# Designing a minibinder against uracil phosphoribosyltransferase

The target is uracil phosphoribosyltransferase: MKQVFISQHPLVHHKLTLLRRATTEPKKFRELVSELSQFLLYEATLDLPLQERAIDTPLAPYHGHQIAERIGLVPILRAGLGMVDPILDLIPTAHVWHLGLYRDHATLQPVTYYNKLPPEVDVDLCLVLDPMLATGGSAVAAVSILKEWGASRIKFLGLIAAPEGVRALHEAHPNVPIHLAALDDHLNDRGYIVPGLGDAGDRLFGTG

The starting minibinder is: HMTLEEVREYARETKARIKNMSDEELEAEFEKVLEILMEQIDEMTDEKIYTWAKLLEALQDELIRRAEEKKAQ

Modelled complex:
Amino acid sequence: MKQVFISQHPLVHHKLTLLRRATTEPKKFRELVSELSQFLLYEATLDLPLQERAIDTPLAPYHGHQIAERIGLVPILRAGLGMVDPILDLIPTAHVWHLGLYRDHATLQPVTYYNKLPPEVDVDLCLVLDPMLATGGSAVAAVSILKEWGASRIKFLGLIAAPEGVRALHEAHPNVPIHLAALDDHLNDRGYIVPGLGDAGDRLFGTG
Amino acid sequence: HMTLEEVREYARETKARIKNMSDEELEAEFEKVLEILMEQIDEMTDEKIYTWAKLLEALQDELIRRAEEKKAQ
């Protein structure tokens, strides 16, 4: 599919293998999510526009560059939290707005339980963060909320996806790039990604 | 930084108050717990992380319940 980017970096493959291990403890799991988030950020931001920036080095004036876009991070609660701080380490001026979404058992539609987006858009690029793109329901809803809010450029960053979730997000929002560390085989009967890594939220916080 | 006993007591007291919080109080408490967890997680023991995370879940559950009520109206 156009707009689906799966990392080919050997370190991403290596670290994702460690992340998937059932024996990886929560602290190491959080560290690996952090490291993988920075690799995916690198890959997802290769197309950022630059503007000129005049500086002085200790030796000379220099015509350099700075990022021209204001960036917003939109973690989908709870698991998306693990991706925020490592990205802020690299883009400390980014805004962060958490989205709380869940699937209504009766309607099977996403419901927003937490949204503190300001009334007016004040960023040029939104990065939607969720380590798992399973059914795609939450990601589709998050992008729709951001589009209604008026966001002009939106990208999705995840670690592991099922083909079902990628298809759902791409069909609903074909203009949104989807950056992944891996695309796995399928969803199982309970909606978990297989082979996957289990429940990312529980593994991040030790609540399993 | 709170001790584990202080975190457990705070969690018990907060859980007991959740149903009586206004929407504004509930969101503020959710944000507070979220910030504590994210800012301090690397300095916490596993037991503190678990306790804060379970409190966050309880606050989340009430936010969801209220969102369901508003949708049904």
């Amino acid at each position: 599919m156009k707009q689906v980017f799966i990392s080919q970096h050997p370190l991403v493959h290596h670290k994702l293998t460690l992340l998937r291990r059932a024996t990886t403890e929560p602290k190491k799991f959080r560290e690996l999510v952090s490291e993988l988030s920075q690799f995916l950020l690198y890959e997802a931001t290769l197309d950022l526009p630059l503007q000129e920036r005049a500086i002085d080095t200790p030796l000379a004036p220099y015509h350099g560059h700075q990022i021209a876009e204001r960036i917003g991070l939109v973690p989908i609660l709870r698991a998306g939290l693990g991706m925020v701080d490592p990205i802020l380490d690299l883009i400390p001026t980014a805004h962060v707005w958490h989205l709380g979404l869940y699937r209504d058992h009766a309607t099977l539609q996403p419901v927003t339980y937490y949204n503190k987006l300001p009334p007016e858009v004040d960023v040029d690029l939104c990065l939607v963060l969720d380590p798992m793109l399973a059914t795609g329901g939450s990601a589709v809803a998050a992008v729709s909320i951001l589009k209604e809010w008026g966001a002009s450029r939106i990208k999705f960053l995840g670690l592991i996806a099922a083909p079902e979730g990628v298809r759902a997000l791409h069909e609903a929002h074909p203009n949104v790039p989807i950056h992944l560390a891996a695309l796995d085989d399928h969803l199982n009967d309970r909606g978990y990604i297989v082979p996957g890594l289990g429940d990312a939220g529980d593994r991040l916080f030790g609540t399993g | 930084h709170m001790t584990l006993e202080e975190v457990r007591e705070y969690a018990r007291e907060t859980k007991a108050r959740i149903k009586n919080m206004s929407d504004e109080e509930l969101e503020a408490e959710f944000e507070k717990v979220l910030e504590i967890l994210m800012e301090q997680i690397d300095e916490m023991t596993d037991e503190k992380i678990y306790t804060w995370a379970k409190l966050l879940e309880a606050l989340q559950d009430e936010l969801i319940r209220r969102a369901e009520e508003k949708k049904a109206q």

All structures and binding changes described here are computed predictions, not experimental observations.

1. According to the structural model, Glu27Tyr/Ile64Asn greatly decreases binding to the target. In the starting binder, Glu27 forms a salt bridge with target Lys116, and Ile64 rests against target Tyr102 and Tyr113. The variant cannot be placed reliably, so its contacts are unknown. Losing either the charge or the hydrophobic side chain could be responsible. The starting design remains the running best.

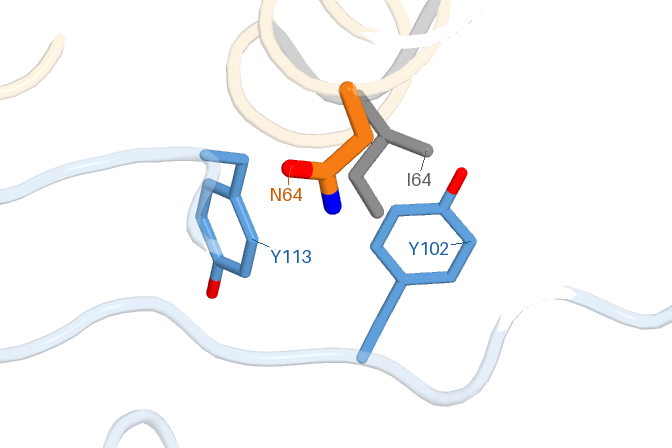
Ile64Asn beside target Tyr102 and Tyr113, with the variant laid onto the earlier pose, the old side chain gray, the new one orange and target residues blue. Each close-up shows one of several predicted models, with close polar atoms joined by dashes; the text counts only contacts that most of the models share.

2. Glu31Leu/Met38Ile gives what is predicted to be a poorer binder than the running best. Binder Glu31 hydrogen-bonds to target Tyr114, whereas leucine only grazes that ring and target His98. At binder position 38, isoleucine meets target Leu81 as methionine does. The cost cannot be assigned to either replacement alone, and both are dropped.

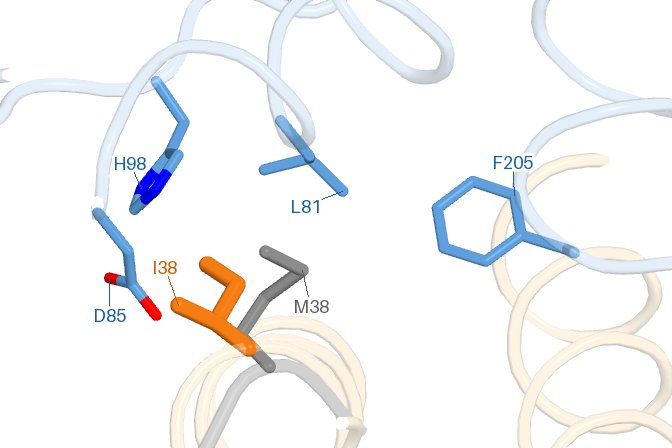
Met38Ile with target Leu81, Asp85, His98 and Phe205.

3. If Gln60Thr is introduced, the predicted verdict for binding is a large improvement. This position on the binder's third helix lies against target Tyr113. Threonine keeps the packing but gives up glutamine's hydrogen bond, while binder Glu27 settles against target Tyr114 and Lys116. A short, uncharged side chain may let the surfaces fit together better. This becomes the running best.

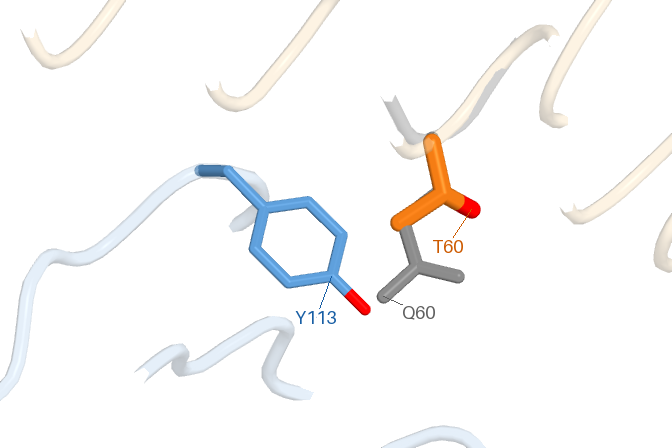
Gln60Thr beside target Tyr113.

4. Per the model, binding after Thr60Asp moves sharply downward relative to the running best. The binder adopts a different pose, in which Asp60 hydrogen-bonds to the backbone of target Arg103 instead of lying against target Tyr113. Aspartate is close to threonine in size, which suggests that its charge suits this aromatic surface poorly. Thr60 stays.

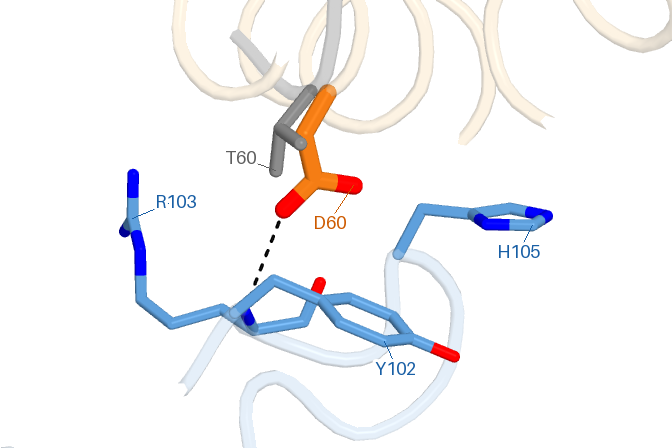
Thr60Asp with target Tyr102, Arg103 and His105, the old binder laid onto the new pose.

5. The structural model predicts that Glu27Arg/Glu31Leu greatly decreases binding. The salt bridge from binder position 27 to target Lys116 gives way to two neighboring positive charges, and binder Leu31 hardly reaches target Tyr114. Repulsion is a plausible cause, although this trial does not isolate it. Neither replacement is kept.

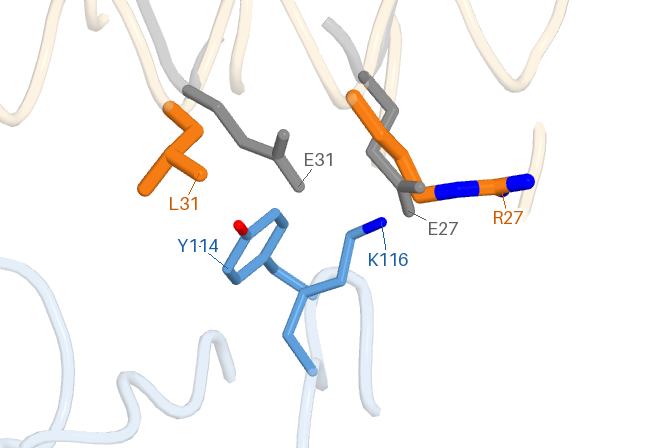
Glu27Arg/Glu31Leu with target Tyr114 and Lys116.

6. With Phe30Ser/Asp46Glu, the design is expected to be a far poorer binder than the running best. Phe30, on the binder's second helix, nestles among target Leu77, Tyr113 and Tyr114, but serine reaches only Tyr114. Binder position 46, previously without a steady partner, gains a salt bridge to target Arg30. The lost aromatic packing probably outweighs that gain, and the pair is discarded.

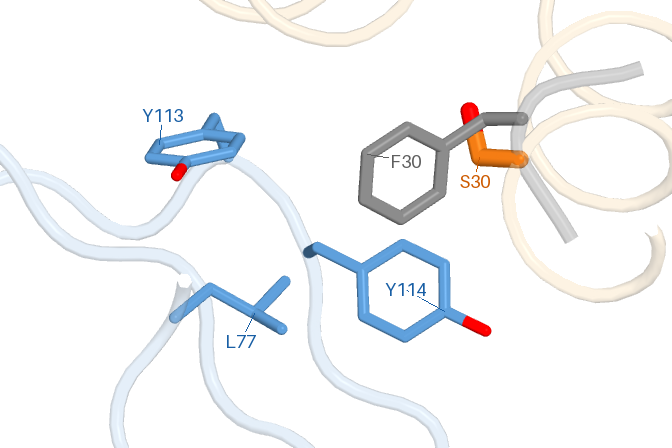
Phe30Ser with target Leu77, Tyr113 and Tyr114.

7. If Ile49Gln is introduced, the computed verdict is essentially no change in binding. Glutamine retains isoleucine's contact with target Phe205 and adds hydrogen bonds to that residue's backbone and to target Arg30. Some packing disappears elsewhere, including that of binder Ala53 on target Phe205. The new bonds may only offset these losses and the cost of shedding water. Ile49 stays.

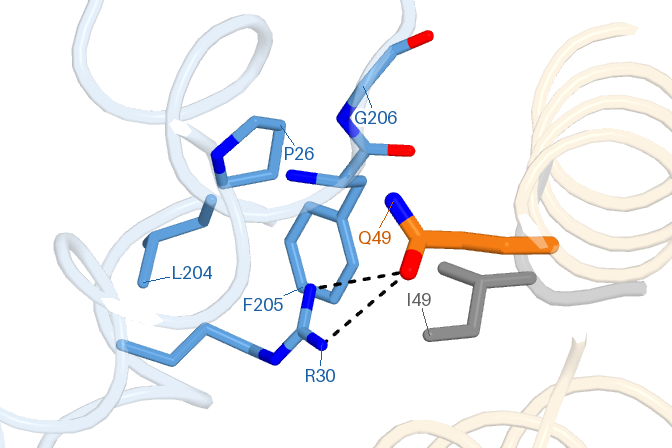
Ile49Gln with target Pro26, Arg30, Leu204, Phe205 and Gly206.

8. Per the model, binding after Phe30Lys/Tyr50Glu falls far below that of the running best. The pose changes, and binder Lys30 lies away from phenylalanine's hydrophobic patch, just brushing target Tyr102 and His105. Binder Tyr50 rests on target Thr207; glutamate hydrogen-bonds to it and pairs with target Arg78, but also approaches the like charge of target Asp202. Losing Phe30 is again a suspect, though not separately tested. Both replacements are dropped.

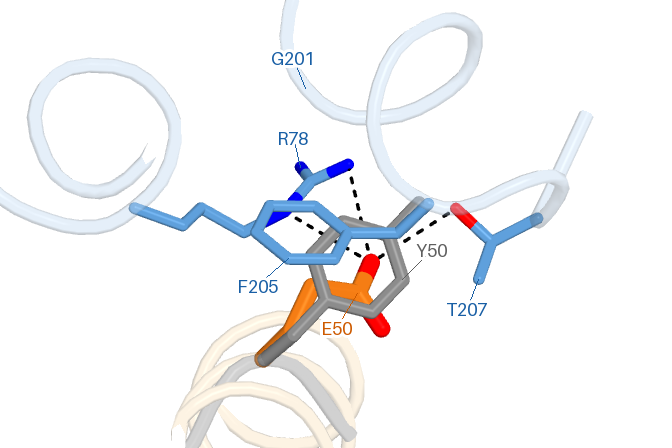
Tyr50Glu with target Arg78, Gly201, Phe205 and Thr207, the old binder laid onto the new pose.

9. According to the structural model, Met38Gln/Ala67Val increases binding. Binder Gln38 preserves methionine's contacts with target Leu81 and Val84 and adds a hydrogen bond to target His98. Binder Val67 spans target Tyr102 and Tyr113, where alanine meets only Tyr113, and binder Glu68 now leans on Tyr102 too. Either the polar tip or the added hydrophobic bulk could be helping. Both replacements enter the running best.

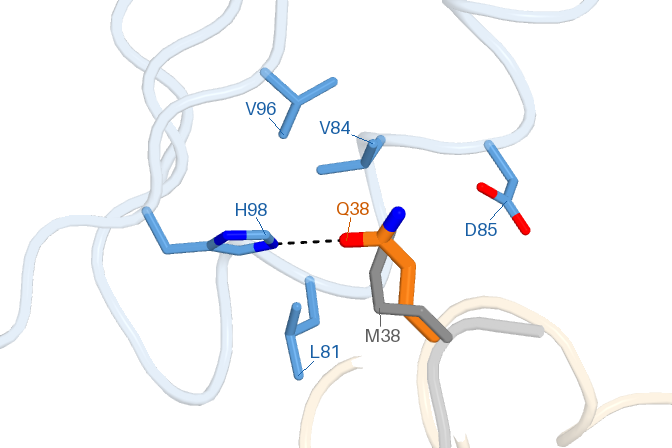
Met38Gln with target Leu81, Val84, Asp85, Val96 and His98.

10. Leu34Ile/Tyr50Lys yields a binder predicted to be on par with the running best. Binder Ile34 keeps leucine's partners, target Leu77, Leu81 and His98. Binder Lys50 only skims target Phe205, Gly206 and Thr207, so tyrosine's packing on Thr207 appears dispensable, although a salt bridge gained between binder Glu57 and target Arg78 may compensate. The pair is not kept.

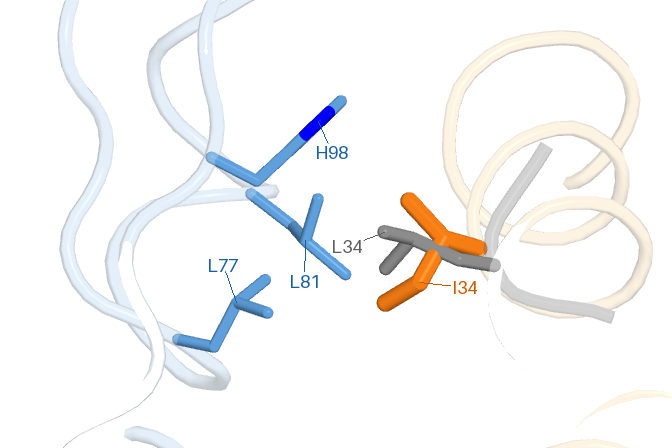
Leu34Ile, from the paired replacement, with target Leu77, Leu81 and His98.

11. If Leu34Ile is introduced alone, the modelled verdict is no appreciable change. Both side chains sit against target Leu77, Leu81 and His98, suggesting that this patch accepts either branching pattern in a hydrophobic residue of this size. The running best retains Leu34.

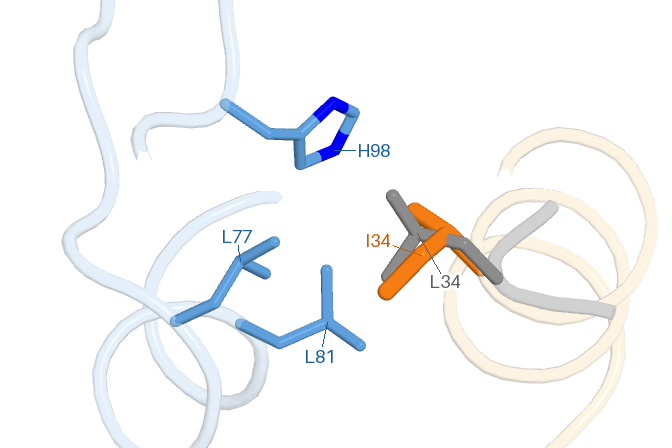
Leu34Ile alone, with target Leu77, Leu81 and His98.

12. Per the model, binding after Thr60Leu moves downward from the running best. Leucine lies against target Tyr113 just as threonine does, so the contacts do not explain the loss. Taken with glutamine's showing at this position, it hints that larger side chains fit less well. Thr60 is retained.

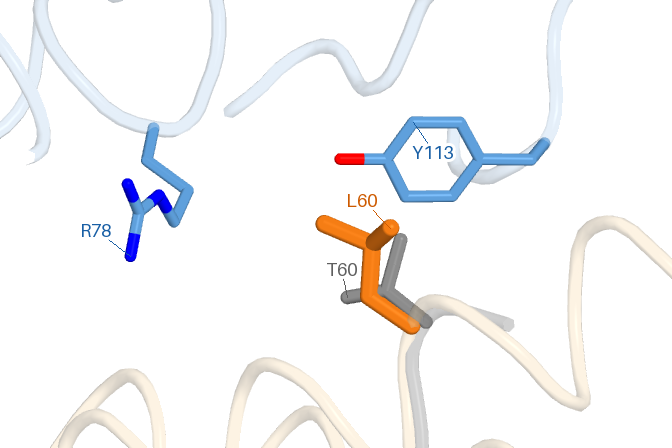
Thr60Leu with target Arg78 and Tyr113.

13. In the structural model, Glu35His leaves binding largely unaffected. Binder Glu35 has no consistent partner, and histidine makes only glancing contact with target His98. The position seems peripheral to the interface, and the replacement is set aside.

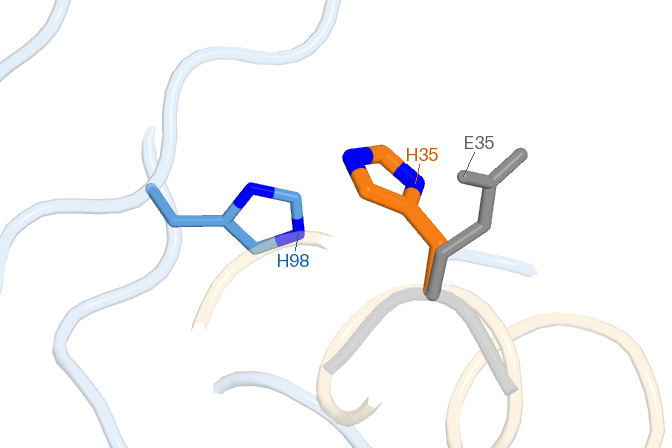
Glu35His near target His98.

14. With Glu57Asp, the binder is expected to be level with the running best, in which Glu57 has no steady target contact. The shorter aspartate forms a salt bridge with target Arg78, while binder Lys54 meets target Thr207 and binder Leu56 meets target Arg78. Why these additions bring no gain is unclear. Glu57 stays.

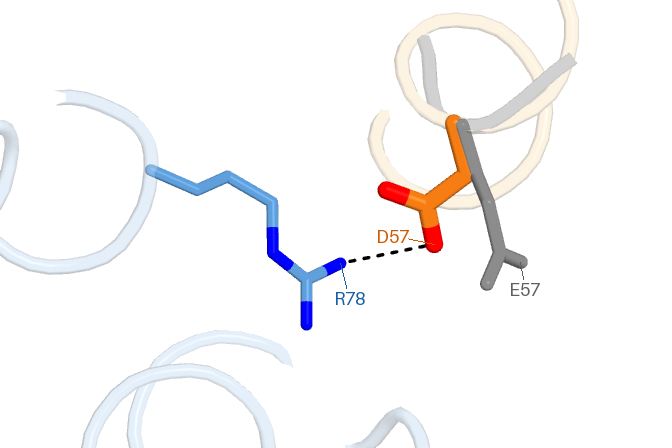
Glu57Asp beside target Arg78.

15. If Glu39Ser/Glu57Asp is introduced, the predicted verdict is about the same binding. Binder Asp57 again pairs with target Arg78, while binder position 39 scarcely reaches target Asp85 as either glutamate or serine. Removing a negative charge at such a marginal contact apparently matters little. Neither replacement is carried forward.

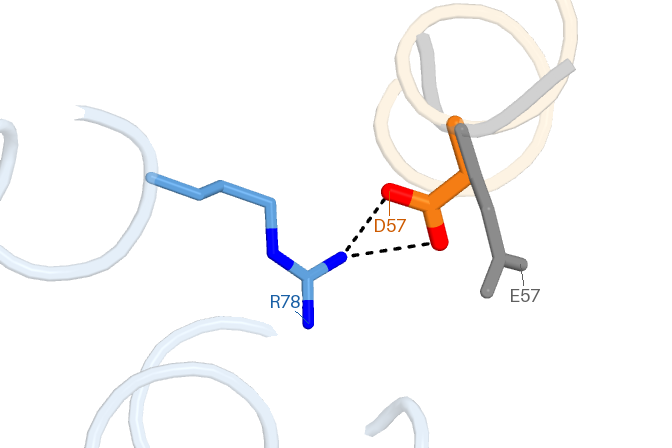
Glu57Asp, from the paired replacement, beside target Arg78.

16. Per the model, binding after Glu27Asp/Glu31Lys moves neither up nor down to any clear extent. Binder Asp27 preserves the salt bridge to target Lys116, while binder Lys31 loses glutamate's hydrogen bond to target Tyr114 and only brushes the ring. That bond therefore looks expendable, and the acid at position 27 may matter more. The running best is unchanged.

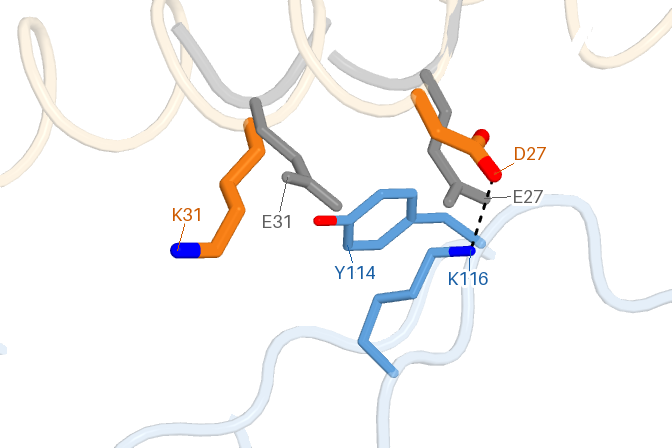
Glu27Asp/Glu31Lys with target Tyr114 and Lys116.

The best design overall comes from trial 9 and carries Met38Gln/Gln60Thr/Ala67Val. It has a confidently modelled interface and is predicted to bind far better than the starting design.

Its sequence is: HMTLEEVREYARETKARIKNMSDEELEAEFEKVLEILQEQIDEMTDEKIYTWAKLLEALTDELIRRVEEKKAQ

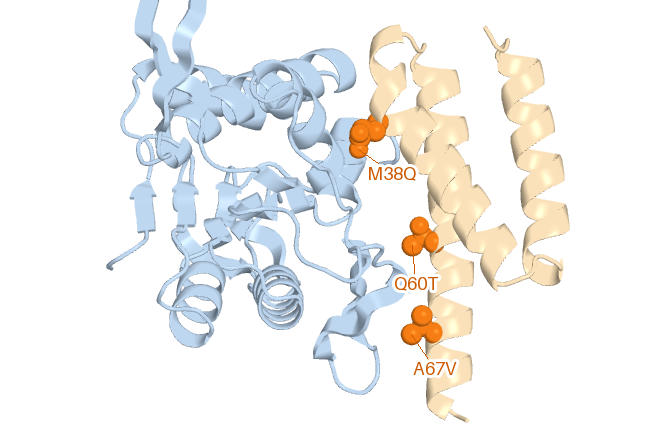
The final complex, with the target pale blue, the binder pale orange and the Met38Gln/Gln60Thr/Ala67Val side chains as orange spheres.

The predictions favor a binder whose second and third helices cover the target's Tyr102, Tyr113 and Tyr114 and the hydrophobic surface around Leu77 and Leu81. The clearest preference is for small, uncharged threonine at binder position 60, ahead of glutamine, leucine and aspartate. Paired replacements suggest, less directly, that the binder needs an aromatic residue at 30, a hydrophobic one at 64 and an acid at 27 facing target Lys116. Binder Gln38 and Val67 are favored together, and position 34 takes leucine or isoleucine. Binder Ile41, Ile49 and Ala53 cover target Phe205, with glutamine tolerated at 49.

The predictions argue against negative charge or extra bulk at binder position 60, and probably against a positive charge at 27 or a small polar or charged residue at 30. Extra polar contacts with target Arg30 or Arg78 bring no predicted gain in these trials, so they are a poor reason to give up packing on the tyrosines.